A helical minibinder against a bacterial ester cyclase

The starting design was a 67-residue helical minibinder that lay against a bacterial ester cyclase through its second and third helices.

Target sequence: MIELSNAIDQWAEGWSSHDMERVASVFTDDCIYEDVALGVVNRGKAELIAFGNGFIAGVPDLQVEVTSRFASGDKAAAEWKMSGTHTGDLPGMPATGKTFSLRGVSTFELRGDRVTRCSDYWDVATFQKQLGFTS

Starting binder: MTFEELIAELLRVAKEQGATEEEKAYVVEEFVEYYYRTAKKNGLTNEEAKVLLPLFVKNTLQLYRAR

Predicted starting complex, target first:
Amino acid sequence: MIELSNAIDQWAEGWSSHDMERVASVFTDDCIYEDVALGVVNRGKAELIAFGNGFIAGVPDLQVEVTSRFASGDKAAAEWKMSGTHTGDLPGMPATGKTFSLRGVSTFELRGDRVTRCSDYWDVATFQKQLGFTS
Amino acid sequence: MTFEELIAELLRVAKEQGATEEEKAYVVEEFVEYYYRTAKKNGLTNEEAKVLLPLFVKNTLQLYRAR
């Protein structure tokens, strides 16, 4: 659907502008936003916004670039690159000052013209290594 | 929610993740001395900080155990 493609763009632009209200605006009120890599499930916009603001506080220059996407019916997926500088504390990961760049995939499920479920799949092992928490 | 309620939730989450008594003490120390100040400085409410507790505990325990 054309609307799923626009939602993916708004989702990525919201993260890259560090505006979690903008990210949340493409979602339903009862959305599920799961970060599979981190093992976190956010239920509803309030939890999504809190989760995102916690991440942006640690990585205030976060960028998300969609590199490939496809959609079929009410479902879509996007491959992306995520990058930034770890200049603030992340939950349980004190600031390192190091940059990171890694790839991931997000899946999306649409209800009407809004996203009801997003699941983020990415490589936490590479993230931890680039930030110096592992070899 | 009050700060005391947030600390109670932090301890509940640490217990769920299998923290020992020593590890719980470490988790509380790291939260109170460092992360809570960061959260408040960045404008997070206690309710928002609660959302981040499972991740905070998971990462903090991982770092403690790797030392």

The structures described here, and every gain, loss or tie, come from computation rather than measurement.

Helix 3 did most of the work. Its E48, V51 and L52 lay along the target helix bearing E47, A50, F51 and G54, while its L55 touched target L38, V40 and P91. Binder F56 and N59 met the target loop around P91 and G92, and binder L63 reached target F133. Binder K58, N59 and Q62 hydrogen-bonded to the target's L38 backbone, P91 backbone and Q128, respectively. From helix 2, Y35 and T38 engaged the D89 end of the same target loop.

The first mutant, L52M, ranked far worse than the start. The leucine had sat between target F51, G54 and P91, and with methionine no reliable binding mode emerged. A more flexible, unbranched chain may fill that space less well.

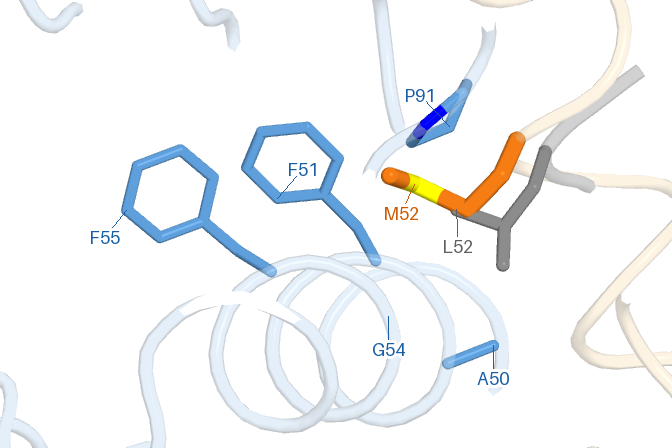
L52M near target F51, G54 and P91, with the old side chain gray, the new one orange and target residues blue. Each close-up shows one of several predicted models, with close polar atoms joined by dashes; a bond that most other predictions lack is treated as absent in the text.

With L52W, predicted affinity was lower than at the start. Tryptophan kept the leucine's partners and added target L38 and F55, but binder K58 lost its backbone hydrogen bond and binder Y35 left target P91. Despite new helix 2 contacts, the large ring seems to have been accommodated at its neighbors' expense.

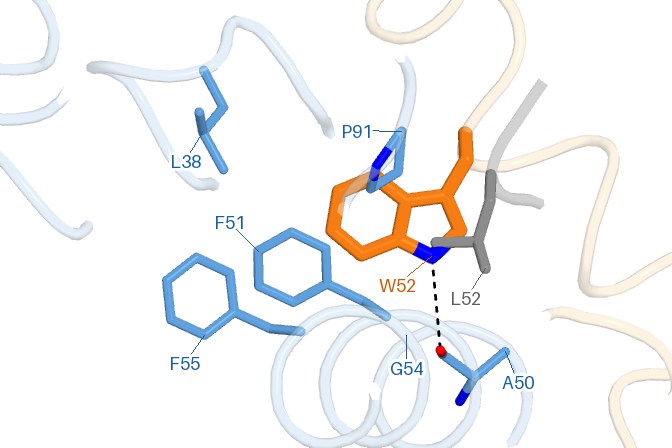
L52W among target L38, F51, G54, F55 and P91.

E30Q/L63R underperformed the start badly in silico. Binder E30 had no stable partner, whereas L63 had made a nonpolar contact with target F133. The complex could no longer be placed with confidence, so neither replacement can be singled out.

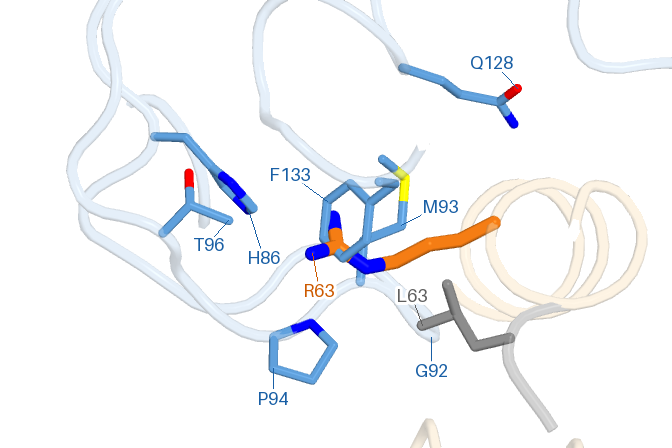
L63R, laid onto the earlier pose, near target G92, P94 and F133.

L52P/L55F/F56I ranked far below the start. It changed the hydrophobic side chains surrounding target P91 all at once and left no dependable pose. Proline within helix 3 is a natural suspect because it interrupts backbone hydrogen bonding, though it was not tested alone.

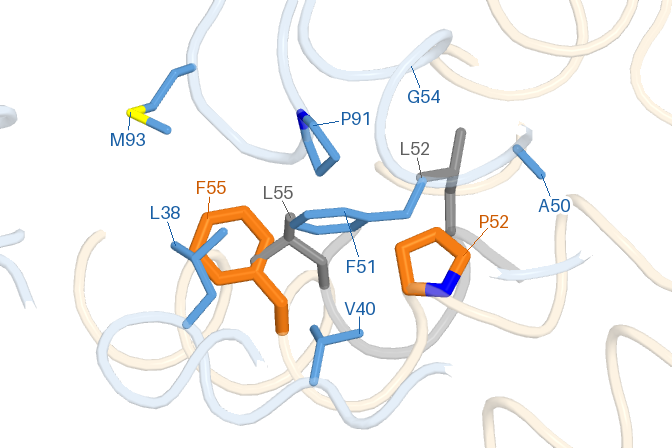
L52P and L55F near target L38, V40, F51 and P91.

For K58F, predicted affinity fell far below the starting level. The lysine had hydrogen-bonded to the backbone of target L38, which a phenyl ring cannot do. The binder's placement became uncertain, suggesting that this bond helps anchor helix 3.

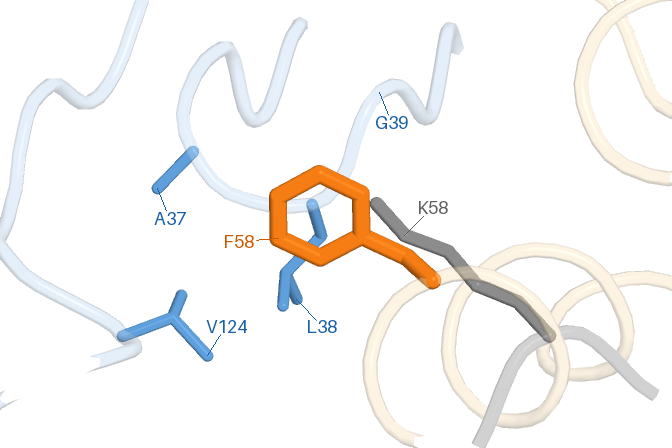
K58F beside target A37, L38 and G39.

L52F/F56M also ranked far worse than the start, without a trustworthy pose. Both original side chains had touched target P91 and both replacements were hydrophobic, so shape probably matters here as well as nonpolar character.

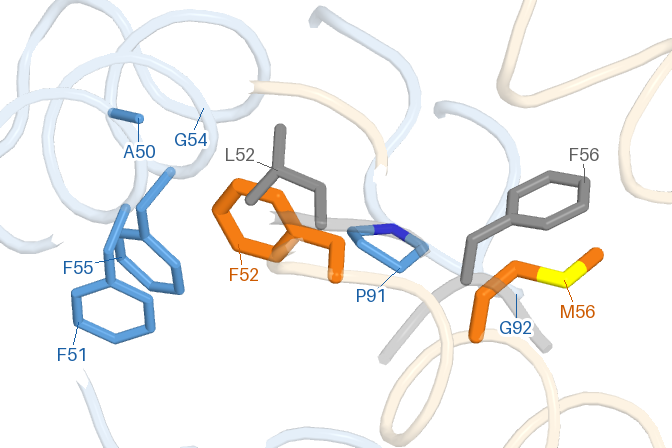
L52F and F56M near target F51, G54, P91 and G92.

E30L/V51L outperformed the start by a wide margin in silico and became the best design so far. Where the binder's glutamate had made no lasting contact, L30 lay against target G92 and P94, a surface suited to a nonpolar side chain. Binder L51 touched target E47 and A50, as valine had. Binder R37 gained a salt bridge to target D89, and binder T38 added a hydrogen bond to that residue's backbone and a contact with target A57. These gains apparently outweighed binder L52 slipping off target F51 and G54, and Y35 off target P91.

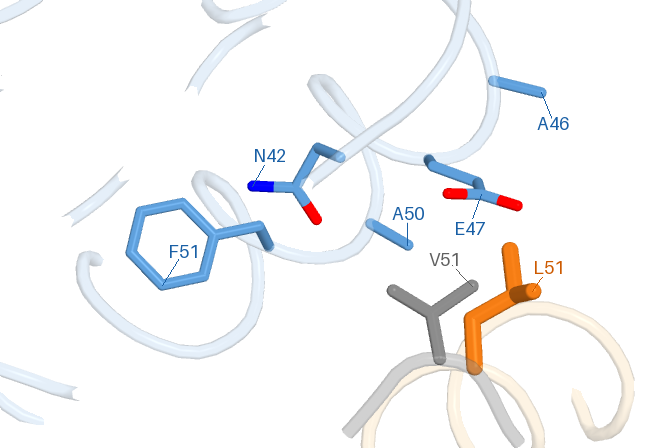
V51L next to target E47, A50 and F51.

K15E/Y36E/L51V ranked better than that double mutant and was carried forward. Binder positions 15 and 36 had no persistent target contact before or after. The restored V51 still met target E47 and A50, while binder L52 gained contact with target F51, G54 and P91. The smaller valine may let its neighbor seat properly, although the new glutamates could have contributed indirectly.

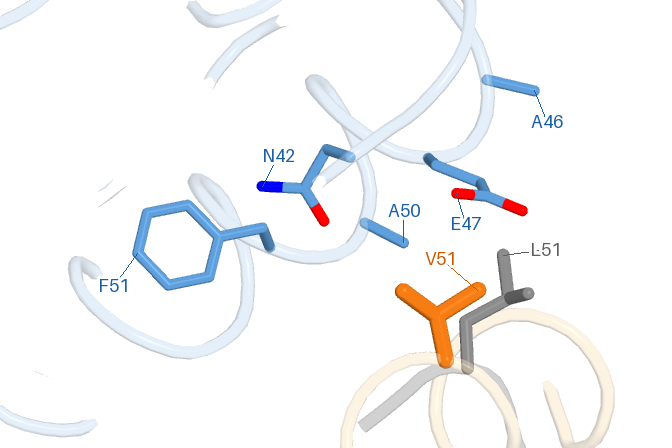
L51V facing target E47, A50 and F51.

R37E/E48L/L55A had much lower predicted affinity than the best design so far. Binder E37 lost the salt bridge to target D89, as expected of like charges, and L48 could not keep the glutamate's hydrogen bond to target N53. Binder A55 still touched target L38 but fell short of V40 and P91, and the binder's K58 hydrogen bond also went. Any of these losses could have mattered.

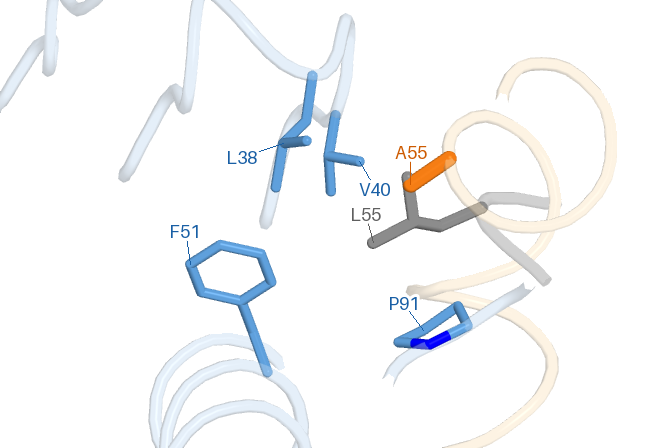
L55A near target L38, V40 and P91.

A49L raised predicted affinity and became the best design so far. Neither alanine nor leucine at this helix 3 position touched the target steadily, and the only gain was distant, between binder L30 and target P94. The contacts do not really explain the result; better packing within the binder is one possibility.

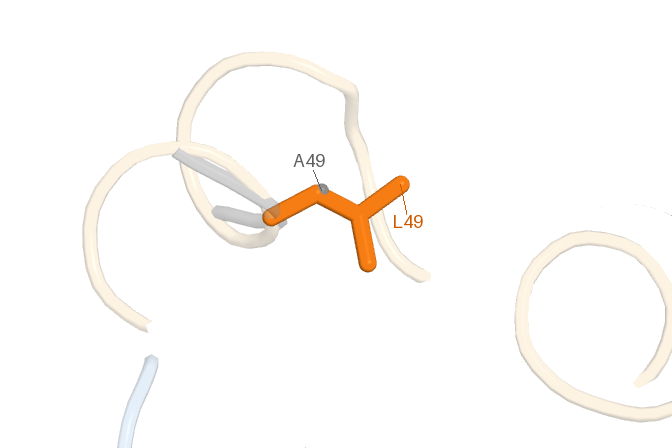
A49L, with no target residue close enough to be drawn.

E48D/L52F/L55F ranked far worse than the A49L design. The shorter D48 lost the hydrogen bond to target N53. Binder F52 added target A50 and G54 to the leucine's partners, but binder F55 gave up target V40, and K58 lost its bond to the target's L38 backbone. As with tryptophan at position 52, extra bulk coincided with losing that bond.

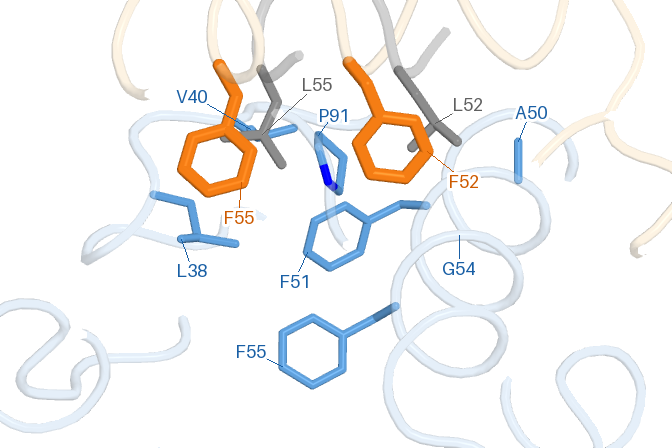
L52F and L55F among target L38, V40, F51, G54 and P91.

L30E/L63R left predicted affinity essentially unchanged and was not kept. Binder E30 only grazed target P94, giving up leucine's fit against G92 and P94. Binder R63 retained contact with target P94 and F133 and added a hydrogen bond to the G92 backbone, while binder T38 lost a hydrogen bond to target D89. Gains and losses may have cancelled. Arginine at position 63 was evidently tolerable in this background, unlike its pairing with E30Q in the starting design.

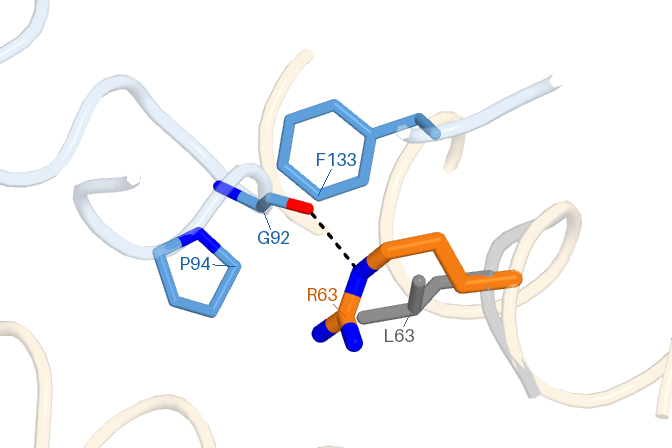
L63R beside target G92, P94 and F133.

E33D/Y34L underperformed the best design so far by a large margin in silico. Binder E33 had only brushed target D89, and aspartate made no stable contact. Binder Y34 had rested against target D89 and P91, whereas leucine touched D89 and P94. Binder L30 lost target P94, and T38 lost target A57 and the D89 backbone, so the tyrosine ring may help position helix 2.

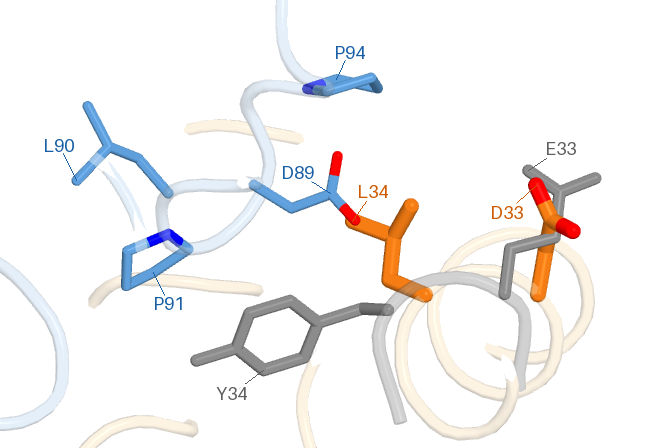
E33D and Y34L along target D89, L90, P91 and P94.

With L30I/E48N, predicted affinity dropped sharply and the binder shifted. Isoleucine, whose branching makes it a different shape, did not keep leucine's contacts with target G92 and P94. Binder N48 left target A50 and N53 for V40 and a hydrogen bond to target N42. Binder T38 lost its hydrogen bonds to target D89, and the new contacts apparently did not compensate.

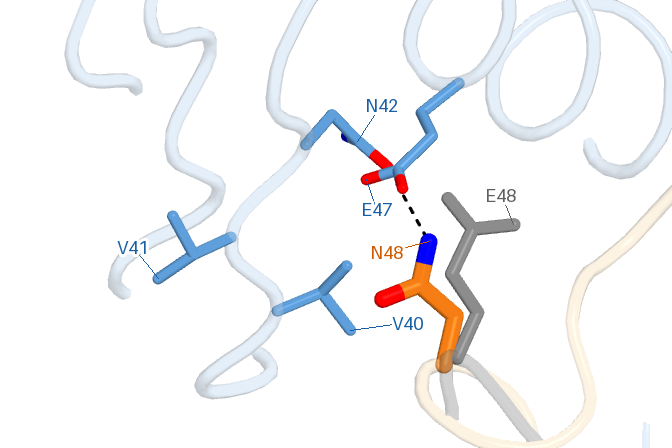
E48N, with the old binder laid onto the new pose, near target V40, N42 and E47.

V51A/L52S/N59Y ranked far below the best design so far. Binder A51 lost target E47 and A50, and S52 left target F51 and scarcely reached P91. Binder Y59 spread to target L38, V124 and Q128 but forfeited asparagine's hydrogen bond to the P91 backbone. That broader reach seems a poor trade for a specific bond and the nonpolar center of helix 3.

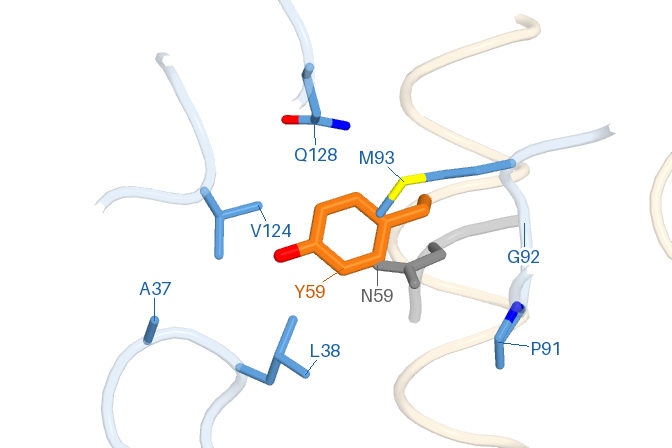
N59Y among target L38, P91, G92, M93, V124 and Q128.

L44T lowered predicted affinity relative to the best design so far. In the binder loop before helix 3, leucine had leaned on target N53, whereas threonine only skimmed target A50. Contacts rearranged elsewhere, and binder T38 lost target A57 and its hydrogen bonds to D89. The longer leucine may brace this edge of the interface.

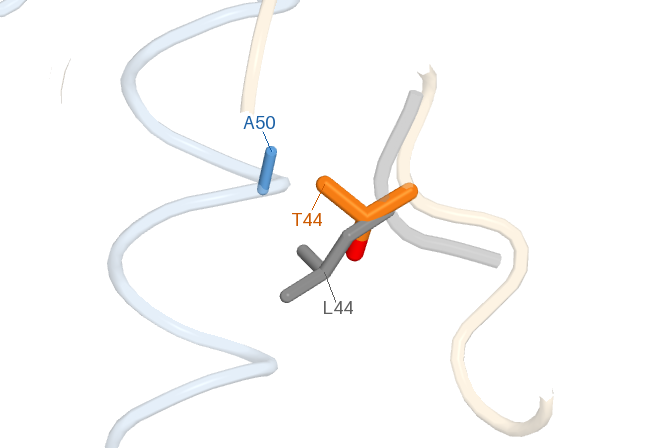
L44T, with the old binder laid onto the new pose, near target A50.

E48K/L55N/F56E ranked far worse than the best design so far, and the pose moved. Binder K48 traded target A50 and N53 for V40, N42, the V41 backbone and a salt bridge to E47. Binder N55 abandoned target L38, V40 and P91, while E56 stayed against target P91 and G92, putting a charge on a nonpolar surface. Binder T38 again lost its hydrogen bonds to target D89. The new salt bridge did not offset these changes.

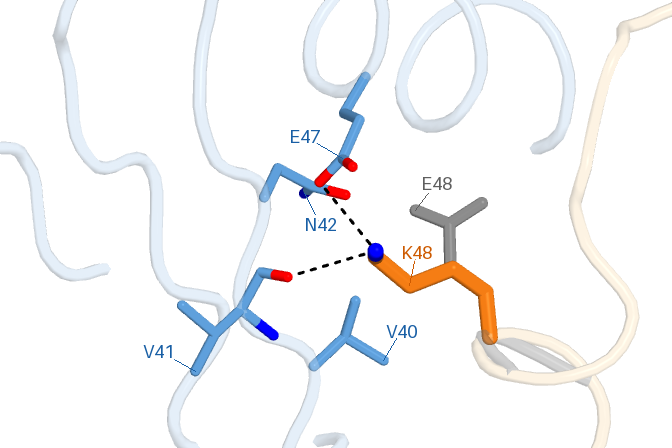
E48K, with the old binder laid onto the new pose, near target V40, V41, N42 and E47.

The overall best was the design reached with A49L, which differed from the start by K15E/E30L/Y36E/A49L. It ranked far better than the start, and its interface was predicted with confidence.

Final binder: MTFEELIAELLRVAEEQGATEEEKAYVVELFVEYYERTAKKNGLTNEELKVLLPLFVKNTLQLYRAR

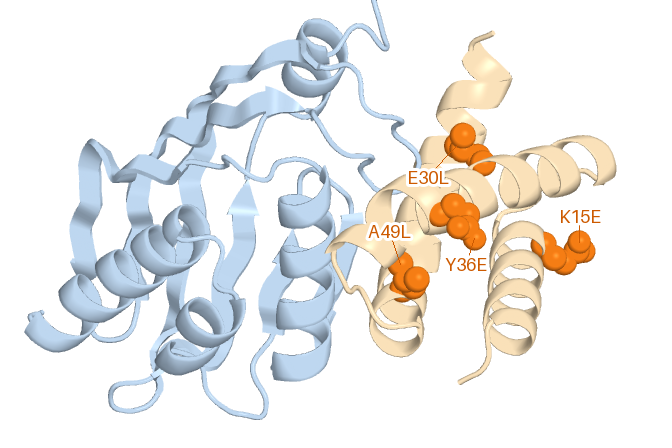
The final complex, with the target pale blue, the binder pale orange and side chains that differ from the start as orange spheres.

The predictions favor a binder that surrounds target P91 and the nearby L38, V40 and F51 with well-fitted hydrophobic side chains: leucine at binder positions 52 and 55 and phenylalanine at 56, with valine at 51 against target A50. Position 52 was the most clearly demanding, since even methionine or tryptophan alone ranked worse. Leucine at binder 30 and 44 and tyrosine at 34 appear to support the edges, although position 30 was never tested alone and, like 63, accepted a charged residue in one pairing.

Around that core, the predictions favor polar groups of the right reach: binder K58 and N59 for the target's L38 and P91 backbones, R37 and T38 for target D89, and E48 for target N53. They disfavor enlarging, shrinking or charging the hydrophobic core, and giving up these polar anchors for additional contacts, though much of that evidence comes from combined replacements.